# Mutating a nanobody against the thiosulfate sulfurtransferase GlpE

The surface that this nanobody covers on the thiosulfate sulfurtransferase GlpE is built from helices and neighbouring loops. It offers hydrophobic side chains for packing, alongside polar side chains and exposed backbone for hydrogen bonding.

Target sequence: MKTISTTELETLLNADDSLNLIDVRETDEYAGGHIKQAKNVPLSEFGAKVDELDRSKPIHVICAAGGRSMNAAAYLDSLGFDVVNVDGGMMSWTGETV

Starting nanobody: QLQLVESGGGLVQAGGSMRLSCAASGTISNYEMGWHRQAPGKQRELVAKILFKLPTYDDSVKGRFTISRDNTKNTVYLQMNSLKVEDTAVYYCAARALDNTDAEYWGQGTQVTVSS

Co-folded model of the target and the binder:
């Protein structure tokens, strides 16, 4: 399973605004500030929502510190997704938030 | 603090079936849930675990045991079919937090005894 830093993620987002990115933090965490391009798919709903995820390109997964996204990424990897975990999470993110 | 209480254990004949239940004191949707067992004089061993909808089984129980979860009831089940004498053990429900803490919570166990 692939892993990138938040710096690498920022570079990718600057090059492709439509990057497949999900934020698995809960809704209150996401509402408190998130990467504009990230779709919120809270971990508490993750199993129920996996069928709605875009499988057509690599899916990047972020959470607060990296633990929750690693578990979500492992699940997606087991289902055949091309998955990238974002190490360090939002706590390491220094880019813009909305 | 998540509390786990197992039920459904007891005495069963070899070849029989039994279903264990594990009631959690709170929401389990953010946990990997599992069943472990400990036979007399042996170390506790993993029987089955479930990450979201993905089960994993020890080879000794594949095809005979099924783990399932109902997040709306905060309950985890272990359906045990084709039971063998060697399945005799105390069965423990366990929860592993899916965050950076890796916090683990354990029930007190339920005895399963399989007689020949």
């Amino acid at each position: 399973m692939k892993t990138i830093s938040t710096t690498e993620l920022e570079t990718l987002l600057n090059a492709d605004d439509s990057l497949n990115l999900i934020d698995v933090r809960e809704t209150d965490e996401y509402a408190g500030g998130h990467i504009k391009q990230a779709k919120n798919v809270p971990l508490s709903e993750f199993g129920a929502k996996v069928d709605e995820l875009d499988r057509s390109k690599p899916i990047h997964v972020i959470c607060a510190a990296g633990g929750r996204s690693m578990n979500a990424a492992a699940y997606l990897d087991s289902l055949g997704f091309d998955v990238v975990n974002v190490d360090g999470g939002m706590m390491s993110w220094t880019g813009e938030t909305v | 603090q998540l509390q786990l209480v197992e039920s459904g254990g007891g005495l069963v004949q070899a070849g029989g079936s039994m279903r264990l239940s594990c009631a959690a004191s709170g929401t389990i949707s953010n946990y990997e849930m599992g069943w472990h067992r400990q036979a007399p004089g042996k170390q506790r061993e993993l029987v089955a675990k479930i990450l979201f909808k993905l089960p994993t089984y020890d080879d000794s129980v594949k095809g005979r045991f099924t783990i399932s979860r109902d997040n709306t009831k905060n309950t985890v089940y272990l359906q045990m079919n084709s039971l063998k004498v060697e399945d005799t053990a105390v069965y423990y429900c366990a929860a592993r937090a899916l965050d950076n803490t890796d916090a683990e919570y354990w029930g007190q166990g339920t005895q399963v005894t399989v007689s020949s």

Numbering is sequential along each chain and follows no antibody scheme. All structures and outcomes here are computed predictions, with no binding measurements behind them.

At the start, S29 and N30 in the binder's CDR1 loop meet the target around L43 and S44. In CDR2, L51, F52 and L54 gather at target Y75, with F52 also reaching target L43 and F46. In CDR3, R96 and L98 hydrogen-bond to target N71, and N100 to target G67. Each step is compared with the parent sequence, the best design up to that point.

## Step 1: N to S at position 30, N to D at position 100

This pair is predicted to bind more tightly than the start, and it becomes the parent sequence. The shorter S30 gives up a hydrogen bond to the backbone of target S44, while D100 keeps the one to target G67. Binder F52 gains contact with target G47, and binder L98 loses its bond to target N71. A negative charge near target R68 may help, but neither mutation is tested alone.

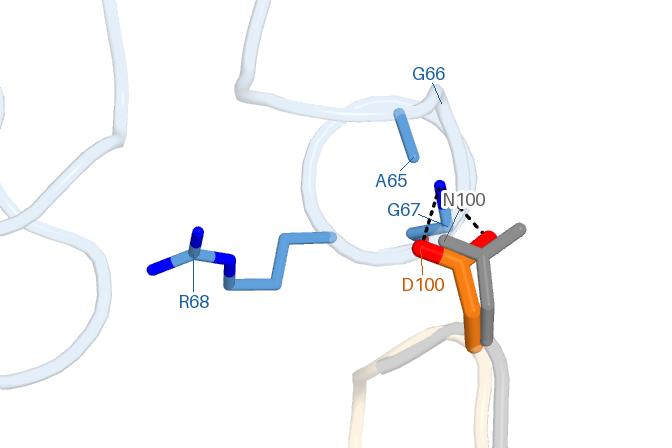
N to D at position 100, with the old side chain gray, the new one orange, and target A65, G66, G67 and R68 blue. Throughout, dashed lines are the polar contacts of just the one model drawn; some don't hold up in repeat predictions, and the text doesn't count them.

## Step 2: S to L at position 30, L to G at position 54

The computed verdict is a severely impaired binder. In the parent sequence, S30 grazes target L43 and S44, and L54 rests against target Y75. The variant cannot be placed reliably on the target. Glycine removes a packing side chain and leucine adds bulk to CDR1, so either could be responsible.

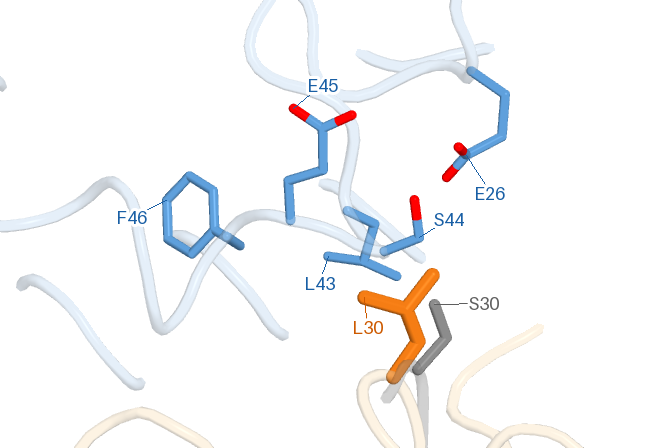
S to L at position 30, laid onto the earlier design's pose near target E26, L43 and S44.

## Step 3: F to E at position 52, D to N at position 99

Following these mutations, the nanobody is expected to bind far less tightly. F52 normally lies against target L43, F46, G47 and Y75, and D99 against target R68, but no dependable complex emerges for the variant. A charge in that hydrophobic patch is plausibly costly, as is neutralizing an aspartate beside an arginine.

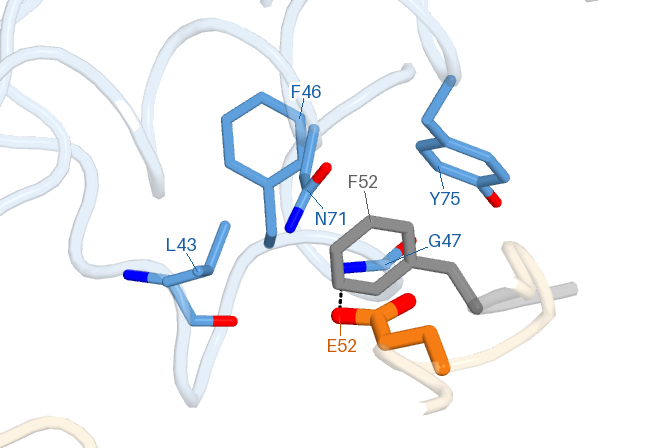
F to E at position 52, with target L43, F46, G47 and Y75.

## Step 4: S to N at position 29, K to W at position 53

All told, this variant has about the same predicted affinity, and the parent sequence stays. N29 keeps the contact with target S44 and adds a hydrogen bond to its backbone. W53 settles against target G47, which the lysine only brushes. Added contacts need not bring a net gain.

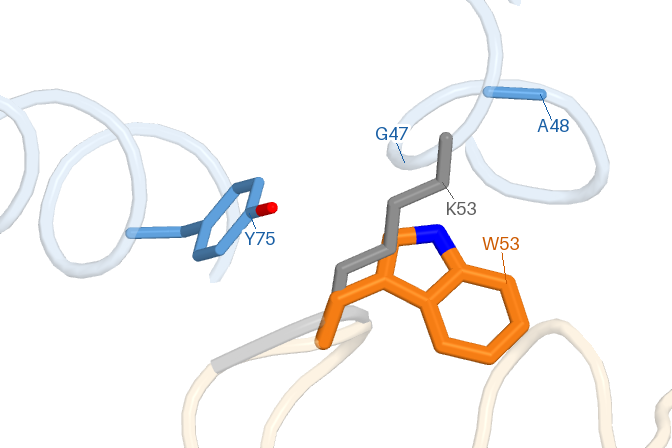
K to W at position 53, with target G47, A48 and Y75.

## Step 5: R to Q at position 96

This mutation leaves the modelled hold on the target looser. R96 hydrogen-bonds to target N71, whereas glutamine, probably too short, finds no lasting contact. New hydrogen bonds from binder K53 to target G47 and from binder L98 to target N71 do not compensate.

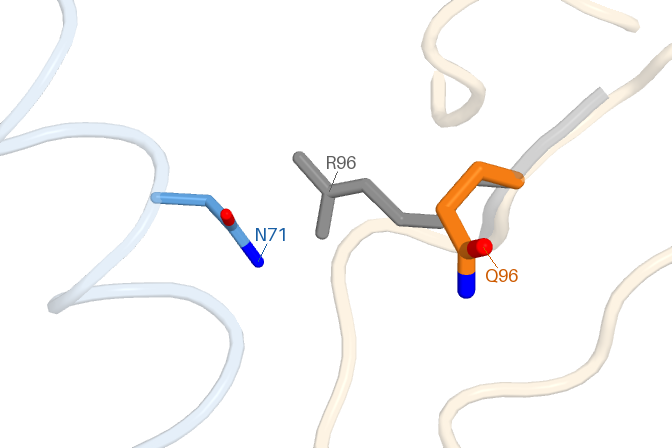
R to Q at position 96, with target N71.

## Step 6: L to I at position 54, R to G at position 96

The prediction flags this pair as much looser than the parent sequence. With no trustworthy placement, the new contacts are unknown. Glycine cannot reproduce the arginine's bond to target N71, and isoleucine, branched nearer the backbone, may fit target Y75 less well than leucine.

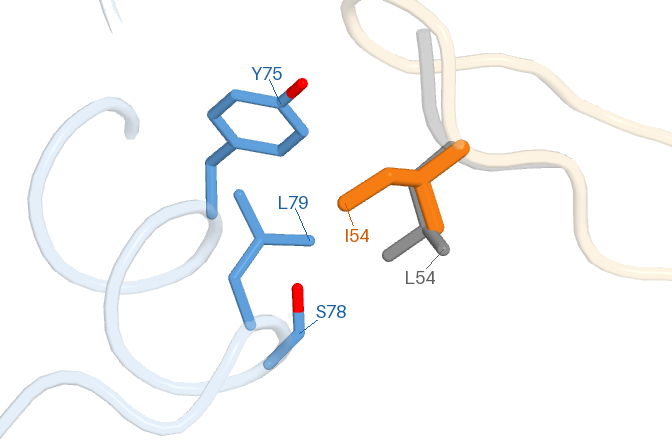
L to I at position 54, laid onto the earlier design's pose near target Y75, S78 and L79.

## Step 7: S to N at position 30, D to E at position 99

Here the verdict is a greatly impaired binder in the prediction. N30 recovers its hydrogen bond to the backbone of target S44, but E99 only skims target G67 and R68, where D99 leans on R68. Suspicion falls on the longer acid, although this pair cannot separate the two effects.

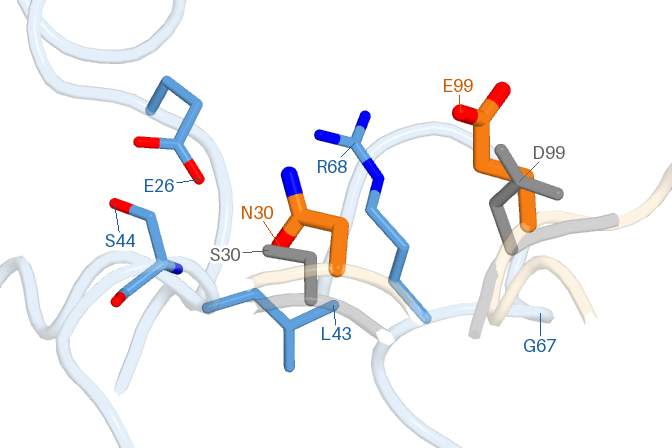
S to N at position 30 and D to E at position 99, with target L43, S44, G67 and R68.

## Step 8: F to I at position 52, D to S at position 99

With these mutations, binding is expected to weaken. I52 still meets target F46 and Y75 but no longer covers L43 and G47, and the uncharged S99 hardly reaches target R68. Binder K53 and L98 gain contacts, apparently too little to offset the smaller side chains.

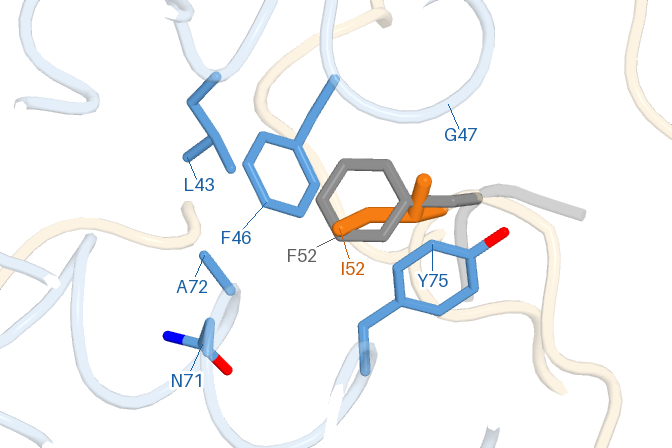
F to I at position 52, with target L43, F46, G47 and Y75.

## Step 9: L to W at position 51, D to S at position 100

Overall, this variant is predicted to bind far more weakly. Its position on the target is uncertain. Tryptophan may be too large for the leucine's place beside target Y75, and serine may not preserve the aspartate's bond to target G67.

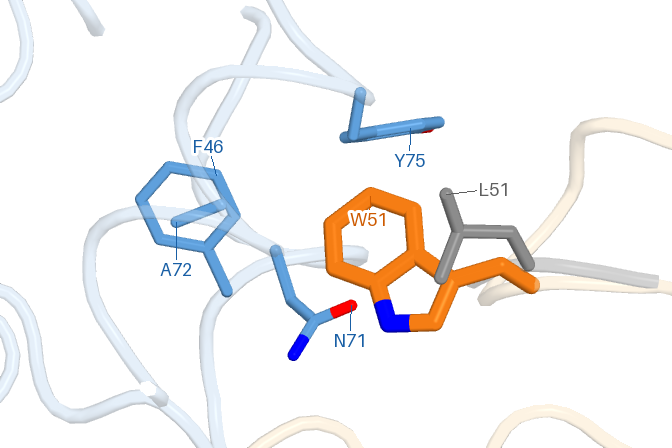
L to W at position 51, laid onto the earlier design's pose near target F46, N71, A72 and Y75.

## Step 10: S to G at positions 29 and 30

The two glycines loosen the computed hold. Position 29 slips from resting on target S44 to a glancing contact, while position 30 remains marginal. The lost packing and a more flexible CDR1 are both plausible causes.

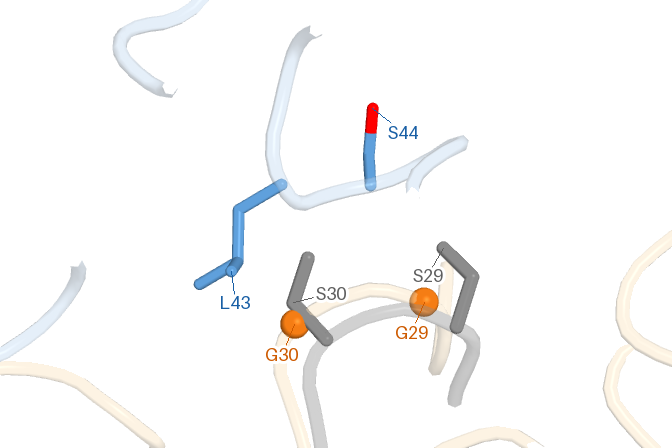
S to G at positions 29 and 30, with target L43 and S44.

## Step 11: F to L at position 52, D to Y at position 99

This pair is flagged as much weaker in predicted binding. No reliable binding geometry results. Leucine is hydrophobic but lacks the broad ring that spans the target patch from L43 to Y75, and tyrosine replaces the small acid beside target R68 with a bulky neutral group.

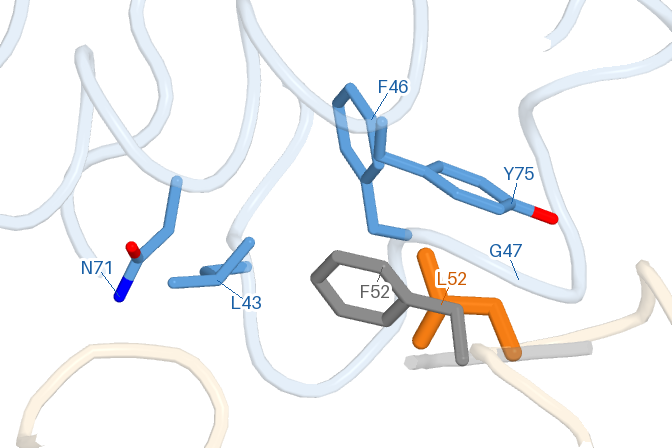
F to L at position 52, with target L43, F46, G47 and Y75.

## Step 12: L to M at position 51

The modelled verdict is an improved binder, and M51 enters the parent sequence. Methionine keeps the leucine's contact with target Y75 and also reaches target N71, while binder S30 closes in on target L43. A slender, flexible chain may suit a space that tryptophan would crowd.

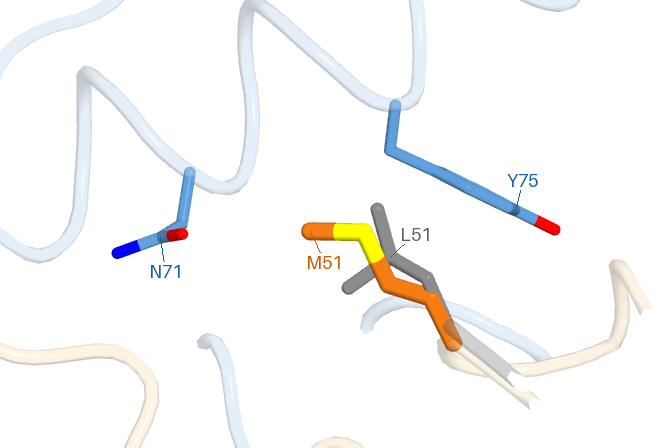
L to M at position 51, with target N71 and Y75.

## Step 13: M to L at position 51, K to T at position 53

Following this pair, binding is expected to tighten, and the variant becomes the parent sequence. L51 keeps only its contact with target Y75, and binder S30 eases off target L43. T53 retains the lysine's packing against target G47 and adds a hydrogen bond to target Y75. Because position 51 reverts, T53 alone accounts for the gain over the step 1 sequence, probably through that bond. M51 with T53 is untested.

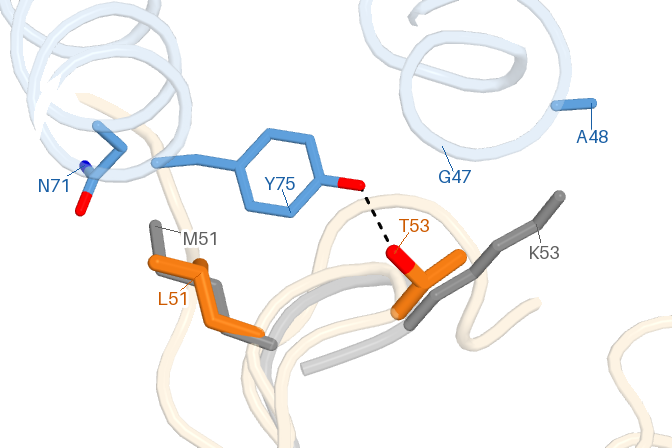
K to T at position 53 and M to L at position 51, with target G47, A48, N71 and Y75.

## Step 14: F to V at position 52

All told, the valine variant is computed to bind far more weakly. F52 spans target L43, F46 and Y75, whereas V52 yields no convincing complex. This single mutation shows that hydrophobic character alone is insufficient here, and suggests that the ring's size and shape matter.

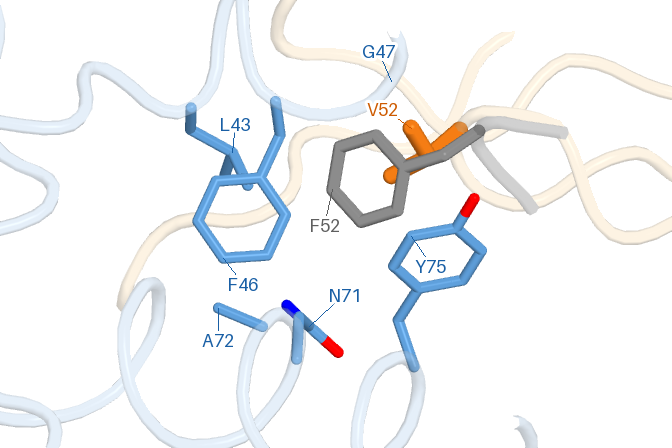
F to V at position 52, with target L43, F46, G47 and Y75.

## Step 15: D to E at position 99

This mutation leaves the predicted hold much looser. In the current parent sequence, D99 only brushes target G67, R68 and N71, while E99 lies against R68, so the contacts do not explain the loss. Since the charge is unchanged, side-chain length seems to matter, consistent with step 7.

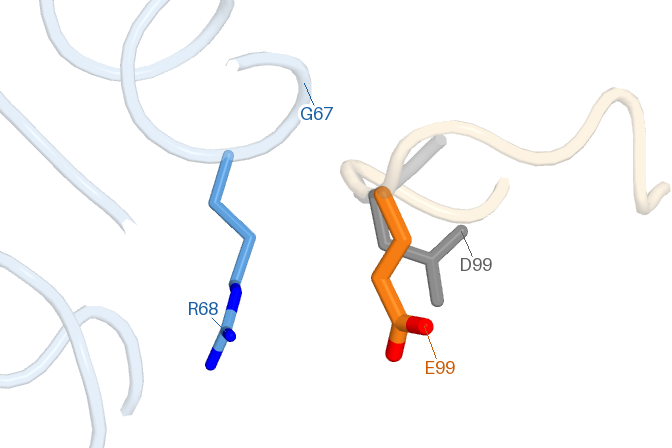
D to E at position 99, with target G67 and R68.

## Step 16: R to H at position 96

Histidine is predicted to give far looser binding than the parent sequence. The arginine's hydrogen bond to target N71 disappears and H96 finds no stable partner, although binder D99 now rests on target R68. Like glutamine, histidine probably lacks the necessary reach or positive charge.

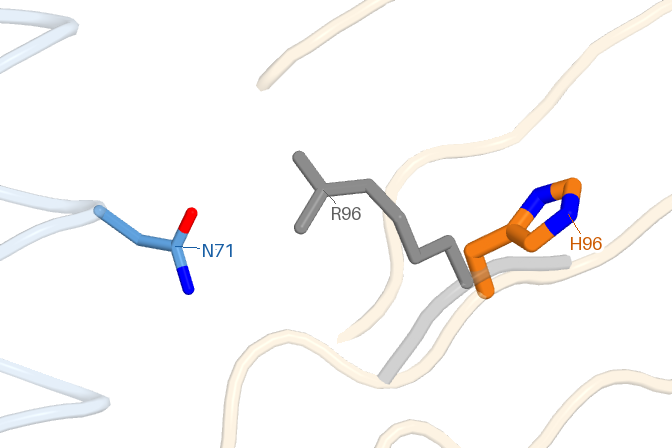
R to H at position 96, with target N71.

## The resulting design and what the target favors

The best design is that of step 13, which is predicted to bind far better than the start. It carries N to S at position 30, K to T at position 53 and N to D at position 100.

Final sequence: QLQLVESGGGLVQAGGSMRLSCAASGTISSYEMGWHRQAPGKQRELVAKILFTLPTYDDSVKGRFTISRDNTKNTVYLQMNSLKVEDTAVYYCAARALDDTDAEYWGQGTQVTVSS

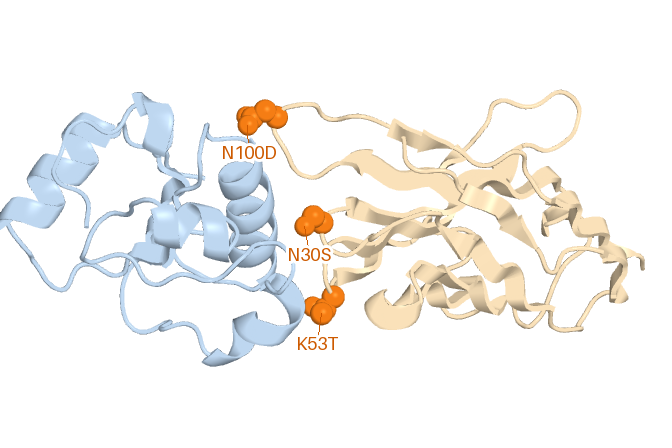
The whole final complex, with the target pale blue, the binder pale orange, and side chains that differ from the start as orange spheres.

The predictions favor a largely hydrophobic CDR2, with phenylalanine at position 52 across target L43, F46 and Y75. Around that tyrosine they favor leucine or methionine at binder position 51, a hydrogen-bonding threonine at 53 and leucine at 54. In CDR3, they favor R96 and the backbone of L98 bonding to target N71, D100 bonding to the backbone of target G67, and aspartate at position 99 despite its light contacts. Small polar serines serve at binder positions 29 and 30.

The clearest things to avoid are a small side chain at position 52, a shorter replacement for arginine at 96 and a longer acid at 99. Glycines in the contact loops and tryptophan at 51 are also disfavored, though that evidence comes only from paired mutations.